Side-chain swaps in a minibinder against cytochrome C

The target is cytochrome C from Sulfurovum sp.

Target sequence: MKNVTKLALTALFGFAMLTTTVDAGSINKGQKIYAEKIKGQCADKTGGDFAVAFKQKEWEDAFKTGNFEVKVKEVCPKIETYKEKWTPHLFEFAYEYAGDTGNEPAC

Starting binder sequence: SMTPEDEALADLAADVFAQRGGSGAELIFEALKVLRQLRKARARAAAEGATREIRREIRRLERERRRFERIFRELAQ

The predicted pose of the binder on its target:
Amino acid sequence: MKNVTKLALTALFGFAMLTTTVDAGSINKGQKIYAEKIKGQCADKTGGDFAVAFKQKEWEDAFKTGNFEVKVKEVCPKIETYKEKWTPHLFEFAYEYAGDTGNEPAC
Amino acid sequence: SMTPEDEALADLAADVFAQRGGSGAELIFEALKVLRQLRKARARAAAEGATREIRREIRRLERERRRFERIFRELAQ
């Protein structure tokens, strides 16, 4: 850092701005899975409205006890198709944007 | 940014979860926590500058990521 020029420092800061969405990889996967696989089974509820339904600890406890899908179905009771490999990614998304976080997803 | 190695661990965790369900969930939660901490530390480095403390934390987390990757590769095979 101290050895970079003003231009290099600006470029690094600019790269950080450009790469922040890439840095949310598993959260991004969770958000995309929600939008593509869950939302249509959830009365088109937005991913943000889905995630705020529970606090971080509630999502965490559901995940740790093997009850994450149950918790998802509490928000989206009409789900017909759910694949367990979606769970860690959906969890990361829900956890990041949980009701007590104050965070809002970009979409 | 999320590296190919970070994405590989996330995908391995998903595969292990599909295989083991809730019985492995706590181990997977800890691995995912490492990835969340890496994302946040890298964002701080980009926003505030990569101080010695932030670089040390990133290296520690990358070691943890590699440890979980080895564990999950054995579990997924």

Every structure and every change in binding here is a computed prediction, not a measurement.

R39K — predicted call: no real difference. Binder Arg39, on helix 2, rests against target Ile27 and forms a salt bridge with target Glu96. Lysine keeps the positive charge but holds neither contact, which suggests that these particular contacts are dispensable. The starting design remains the reference, the best design so far, on which each new candidate is built.

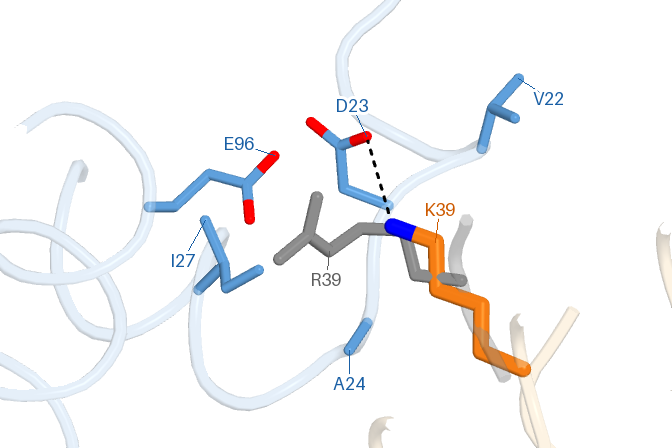
R39K near target Ile27 and Glu96, with the old side chain in gray, the new one in orange and target residues in blue. Only one of the repeated predictions is pictured each time, with dashes for its possible hydrogen bonds; the text follows the consensus of the predictions, so the two can differ.

The binder is changed by A14L and F17I. What follows for predicted binding is impairment. On helix 1 of the reference, Ala14 lies against target Pro88 and His89, and Phe17 against target Phe63, Glu84, Thr87 and Pro88. The candidate cannot be placed reliably on the target. Leucine may crowd a tight spot, or isoleucine may be a poor substitute for a flat ring; the two effects cannot be separated. Neither swap is kept.

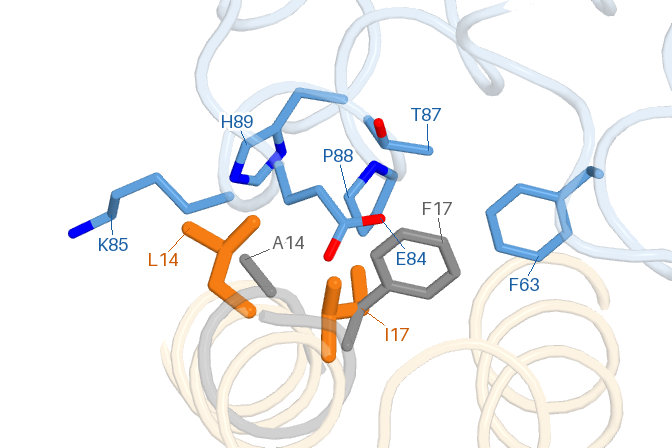
A14L and F17I laid onto the reference pose, near target Phe63, Glu84, Pro88 and His89.

Predicted binding strength for the E7I candidate seems lower than for the reference. Binder Glu7, on helix 1, only grazes target Lys29, yet with isoleucine there the binding mode becomes uncertain. So light a contact hardly explains the result, though lost charge attraction may contribute. Glu7 stays.

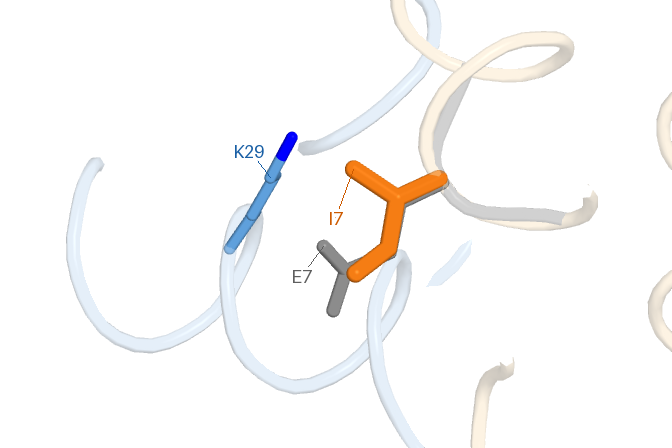
E7I laid onto the reference pose, beside target Lys29.

Assessed for binding to the target, the candidate with F17Y and I71E is predicted to bind more strongly than the reference. Binder Tyr17 keeps an aromatic ring against target Phe63, Glu84, Thr87 and Pro88 and adds a hydroxyl, which may suit this partly polar patch. Binder Ile28 also gains contact with target Pro88. Position 71, on helix 3, has no lasting target contact before or after, so tyrosine is the easier explanation, but neither swap is isolated. Both enter the reference.

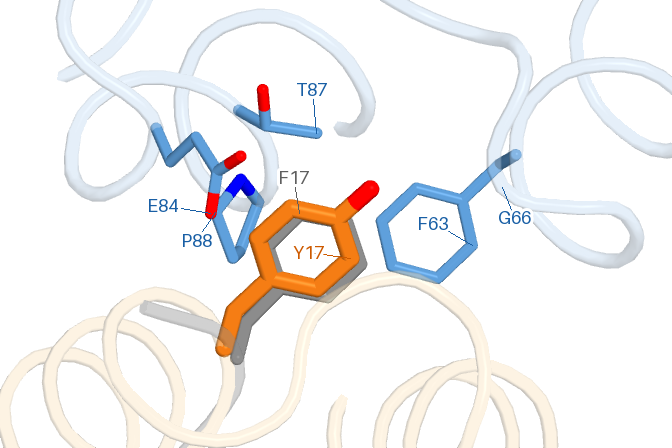
F17Y among target Phe63, Glu84, Thr87 and Pro88.

What G24A does to computed binding is strengthen it. Neither glycine nor alanine at this helix 2 position engages the target, and binder Tyr17 even loses its contact with target Phe63, so the contacts do not account for the gain. Alanine favors a helix more than glycine does and may steady the segment that carries the binding residues. The candidate becomes the reference.

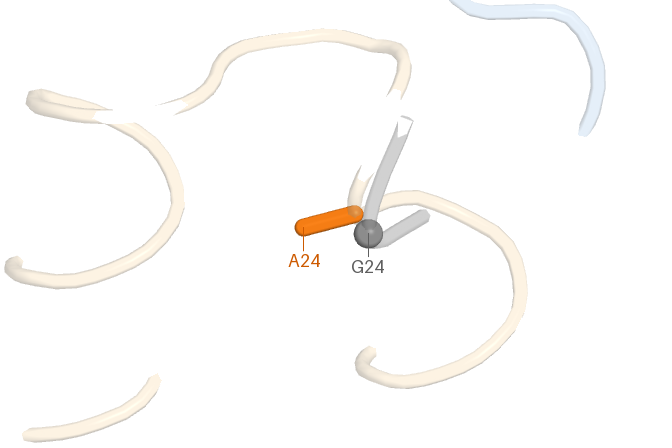
G24A, with no target residue near enough to be drawn.

Next is the binder carrying S1Q and A25D, which is predicted to underperform the reference by a wide margin. Position 1, in the binder's terminal loop, merely trades a brush with target Val22 for one with Asp23. On helix 2, Ala25 sits against target Phe63 and Lys64; aspartate keeps Lys64 and hydrogen-bonds to the backbone of target Gly66, but gives up Phe63. A charge beside that nonpolar ring may cost more than the hydrogen bond returns, although S1Q cannot be ruled out. Both are dropped.

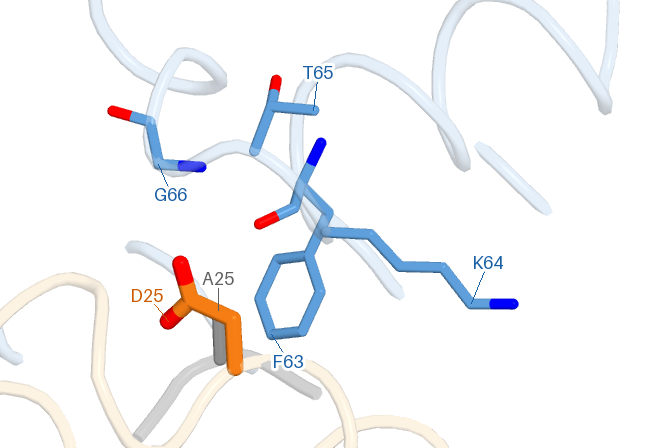
A25D beside target Phe63, Lys64 and Gly66.

Y17R — predicted call: far worse. Like the tyrosine, binder Arg17 lies against target Glu84, Thr87 and Pro88, and it adds a salt bridge to Glu84. Meanwhile target Phe63 loses binder Ala25 and picks up binder Leu32. An ion pair apparently cannot make up for the broad, rigid face of an aromatic ring here. The reference keeps Tyr17.

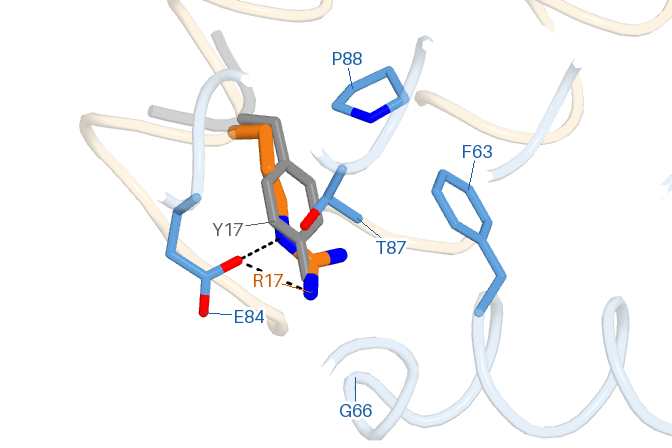
Y17R among target Phe63, Glu84, Thr87 and Pro88.

The binder is changed by D15S and L32Y, and what follows for modelled binding is impairment. Position 15, on helix 1, holds no stable target contact with either side chain. On helix 2, Leu32 meets target Glu92, while tyrosine reaches Pro88 as well. Binder Tyr17 regains target Phe63, and binder Phe29 reaches target Tyr95. The added contacts do not explain the loss; the ring may be too bulky, or serine may weaken helix 1. The reference is unchanged.

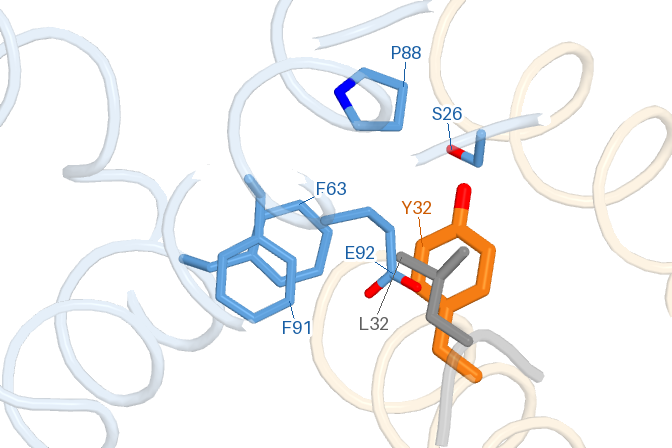
L32Y near target Phe63, Pro88, Phe91 and Glu92.

For the candidate with D15A and I28V, computed binding strength seems lower than for the reference. Position 15 again makes no lasting contact. Binder Ile28, on helix 2, spans target Phe63 and Pro88, whereas valine, one carbon smaller, reaches only Phe63. Binder Tyr17 recovers its own contact with Phe63. A less well filled hydrophobic patch is a plausible cause, but this candidate and the previous one both remove Asp15, whose charge could also matter. Neither swap goes forward.

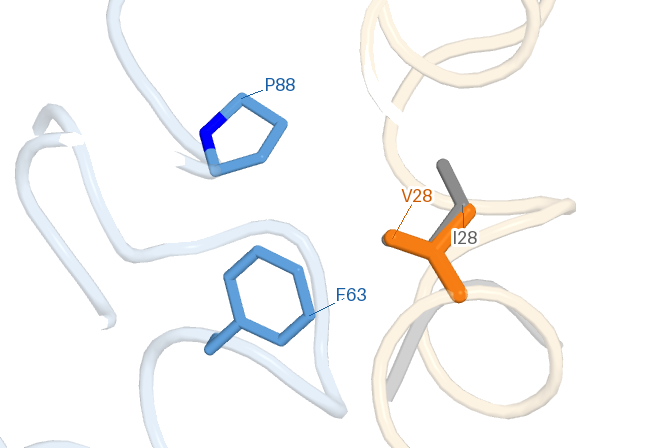
I28V beside target Phe63 and Pro88.

When binding is assessed for A18G with R73E, the candidate is predicted to bind more strongly than the reference. Binder Ala18, on helix 1, rests on target Lys85, while glycine only skims Glu84 and Lys85. Target Phe63 gains binder Tyr17 and loses binder Ala25. Position 73, on helix 3, has no steady contact either way. Removing the methyl may let helix 1 settle better, or the charge reversal may act indirectly. Both swaps join the reference.

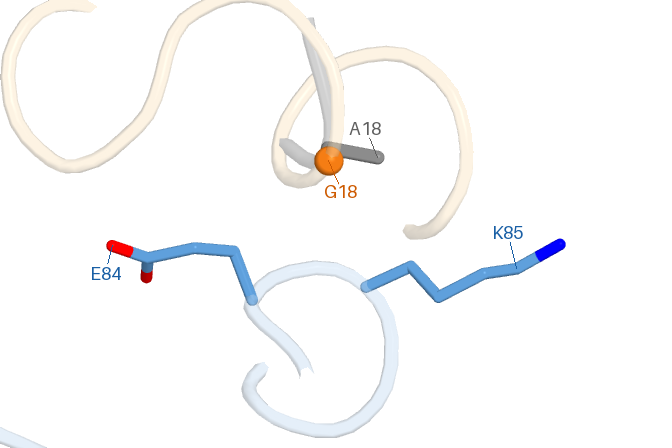
A18G beside target Glu84 and Lys85.

What A13E and A14Q together do to predicted binding is weaken it severely. On helix 1 of the reference, Ala13 grazes target Pro88, and Ala14 fits against Pro88 and His89. With both replaced by longer polar side chains, no dependable arrangement on the target emerges. Lack of room is a reasonable inference and agrees with the candidate that carried A14L, though neither tests position 14 alone. Both swaps are discarded.

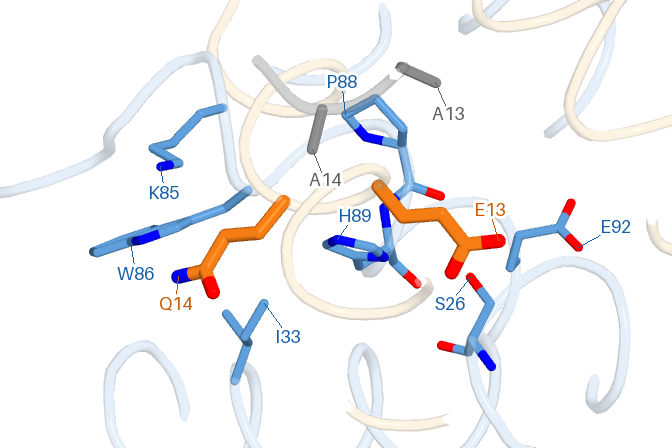
A13E and A14Q laid onto the reference pose, near target Lys85, Pro88 and His89.

Here the binder carries A14G and A76L, and it is predicted to outperform the reference. Where binder Ala14 leans on target Pro88 and His89, glycine only brushes those residues and Lys85. On helix 2, Ala25 regains target Phe63 and Arg36 gains packing against target Glu92. Position 76, on helix 3, does not engage the target as alanine or leucine. A flatter helix 1 face may let helix 2 seat better, but the credit cannot be divided. This candidate is the new reference.

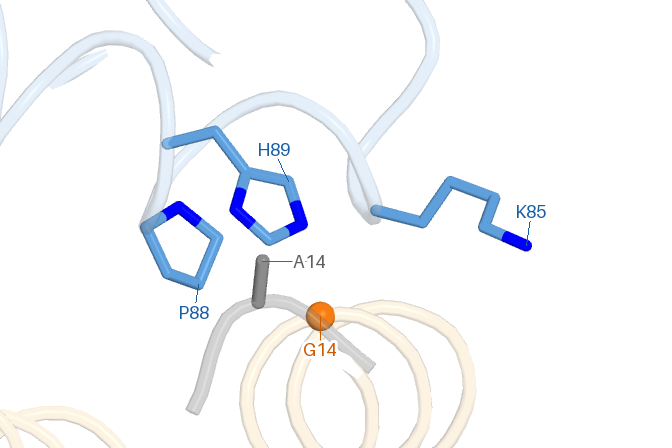
A14G beside target Lys85, Pro88 and His89.

R36I — predicted call: far worse. Binder Arg36, on helix 2, lies along target Glu92 and Tyr95 and forms a salt bridge with Glu92. Isoleucine retains only Tyr95, and binder Leu32 also loses Glu92. The site seems to need arginine's reach and charge, which a short, branched hydrocarbon cannot supply. Arg36 stays.

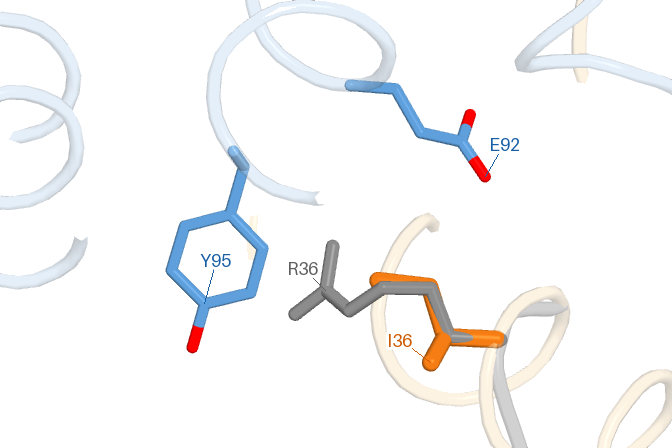
R36I near target Glu92 and Tyr95, with the reference binder laid onto the candidate's pose.

The binder is changed by G21S and R39H. The predicted consequence is impaired binding. Loop position 21 just reaches target Glu84 as either glycine or serine. Binder Arg39 by now only grazes target Glu96, and histidine grazes target Asp23 instead. These faint contacts explain little. The loop may prefer glycine's flexibility, or the mostly neutral histidine may suit acidic neighbors less well. The reference stands.

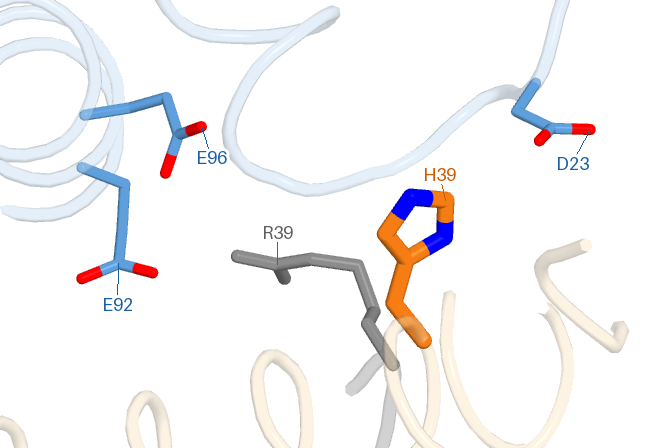
R39H near target Asp23, Glu92 and Glu96.

Modelled binding strength for the L32I candidate seems lower than for the reference. Binder Leu32 contacts target Pro88 and Glu92, while isoleucine exchanges Pro88 for Phe91. Binder Arg36 also loses its packing and salt bridge with target Glu92 and pairs with Glu96 instead. Since the two side chains are equal in size, shape is the likely issue, with branching nearer the backbone disturbing the local fit. Leu32 is retained.

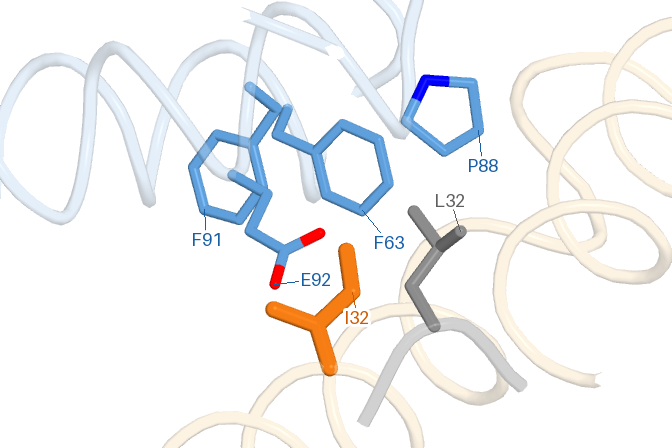
L32I among target Phe63, Pro88, Phe91 and Glu92.

Assessed against the target, the G18Y candidate is predicted to bind far less strongly than the reference. Binder Gly18 lightly meets target Glu84 and Lys85. Tyrosine presses on Lys85, and the binder shifts on the target. There appears to be too little room for a ring, which fits the earlier gain when glycine arrived here alongside R73E. Gly18 stays.

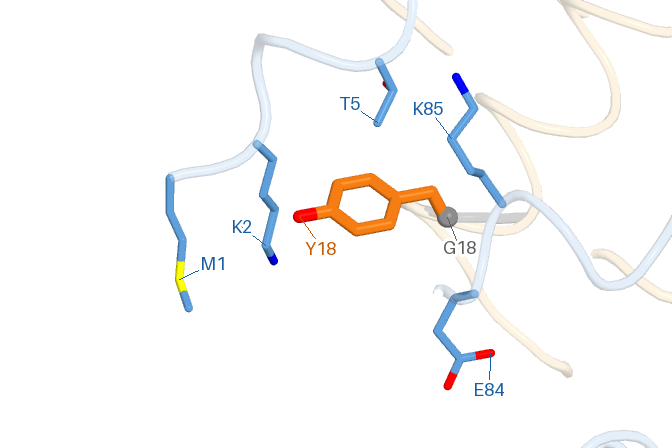
G18Y near target Glu84 and Lys85, with the reference binder laid onto the candidate's pose.

What R39F does to computed binding is weaken it. The light touch of binder Arg39 on target Glu96 gives way to a phenyl ring against target Asp23. Lysine is tolerated here, whereas the histidine and phenylalanine candidates lose ground, so a flexible, positive side chain probably suits these acidic surroundings even without a fixed partner. The swap is not kept.

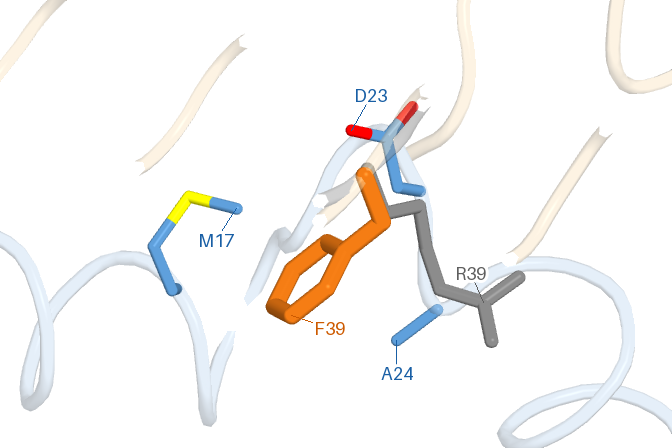
R39F near target Met17, Asp23 and Ala24, with the reference binder laid onto the candidate's pose.

This binder carries R36L and is predicted to underperform the reference heavily. Binder Arg36 contacts target Tyr95 and pairs with target Glu92, but leucine holds on to neither, and the binder changes position. As with isoleucine, hydrophobic bulk seems unable to replace a long, charged side chain. The reference keeps Arg36.

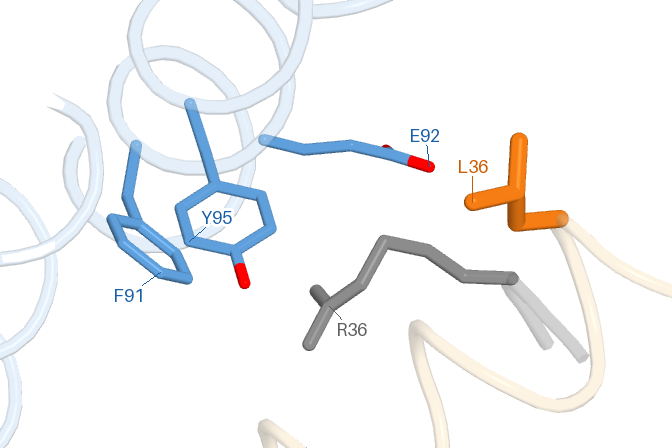
R36L near target Phe91, Glu92 and Tyr95.

The best design overall carries A14G, F17Y, A18G, G24A, I71E, R73E and A76L. It is predicted to bind far better than the starting design, and its interface is modelled with confidence.

Final binder sequence: SMTPEDEALADLAGDVYGQRGGSAAELIFEALKVLRQLRKARARAAAEGATREIRREIRRLERERRRFEREFEELLQ

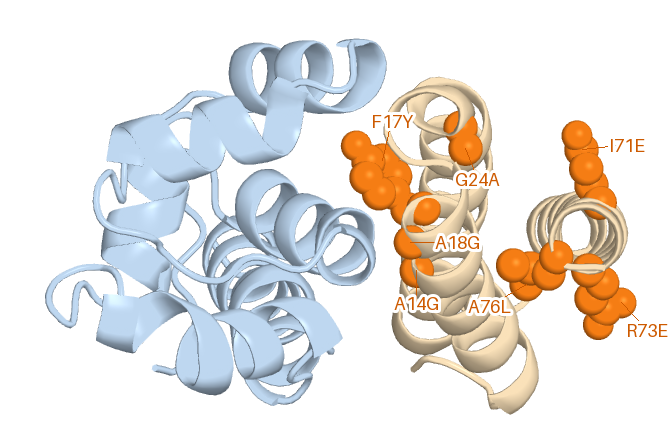
The whole final complex, with the target in pale blue, the binder in pale orange and the side chains that differ from the start as orange spheres.

The predictions favor a binder that covers target Phe63 and Pro88 with closely fitted aromatic and aliphatic side chains. That means a ring at binder position 17, tyrosine in the best design, together with alanine at 25, isoleucine at 28 and leucine at 32. Binder Phe29, never varied, extends this surface across target Glu60, Phe63, Lys64 and Phe91. Positions 14 and 18 do best with minimal bulk facing target Lys85, Pro88 and His89, although each glycine arrives with a helix 3 swap that may share the credit. Alanine is favored over glycine at 24, perhaps for helix stability.

Around that patch, the clearest predicted need is arginine at binder position 36, against target Glu92 and Tyr95, while arginine or lysine appears to serve at 39. The final model also pairs binder Asp11 with target Lys29 and binder Asp15 with target Lys85, and lays binder Glu26 against target Lys64, though none of these is tested alone. The predictions disfavor arginine at 17, a bulky ring at 18, isoleucine at 32, and hydrophobic replacements for the charges at 7, 36 and 39. On the less direct evidence of paired swaps, they also disfavor larger side chains at 14, aspartate at 25 and valine at 28.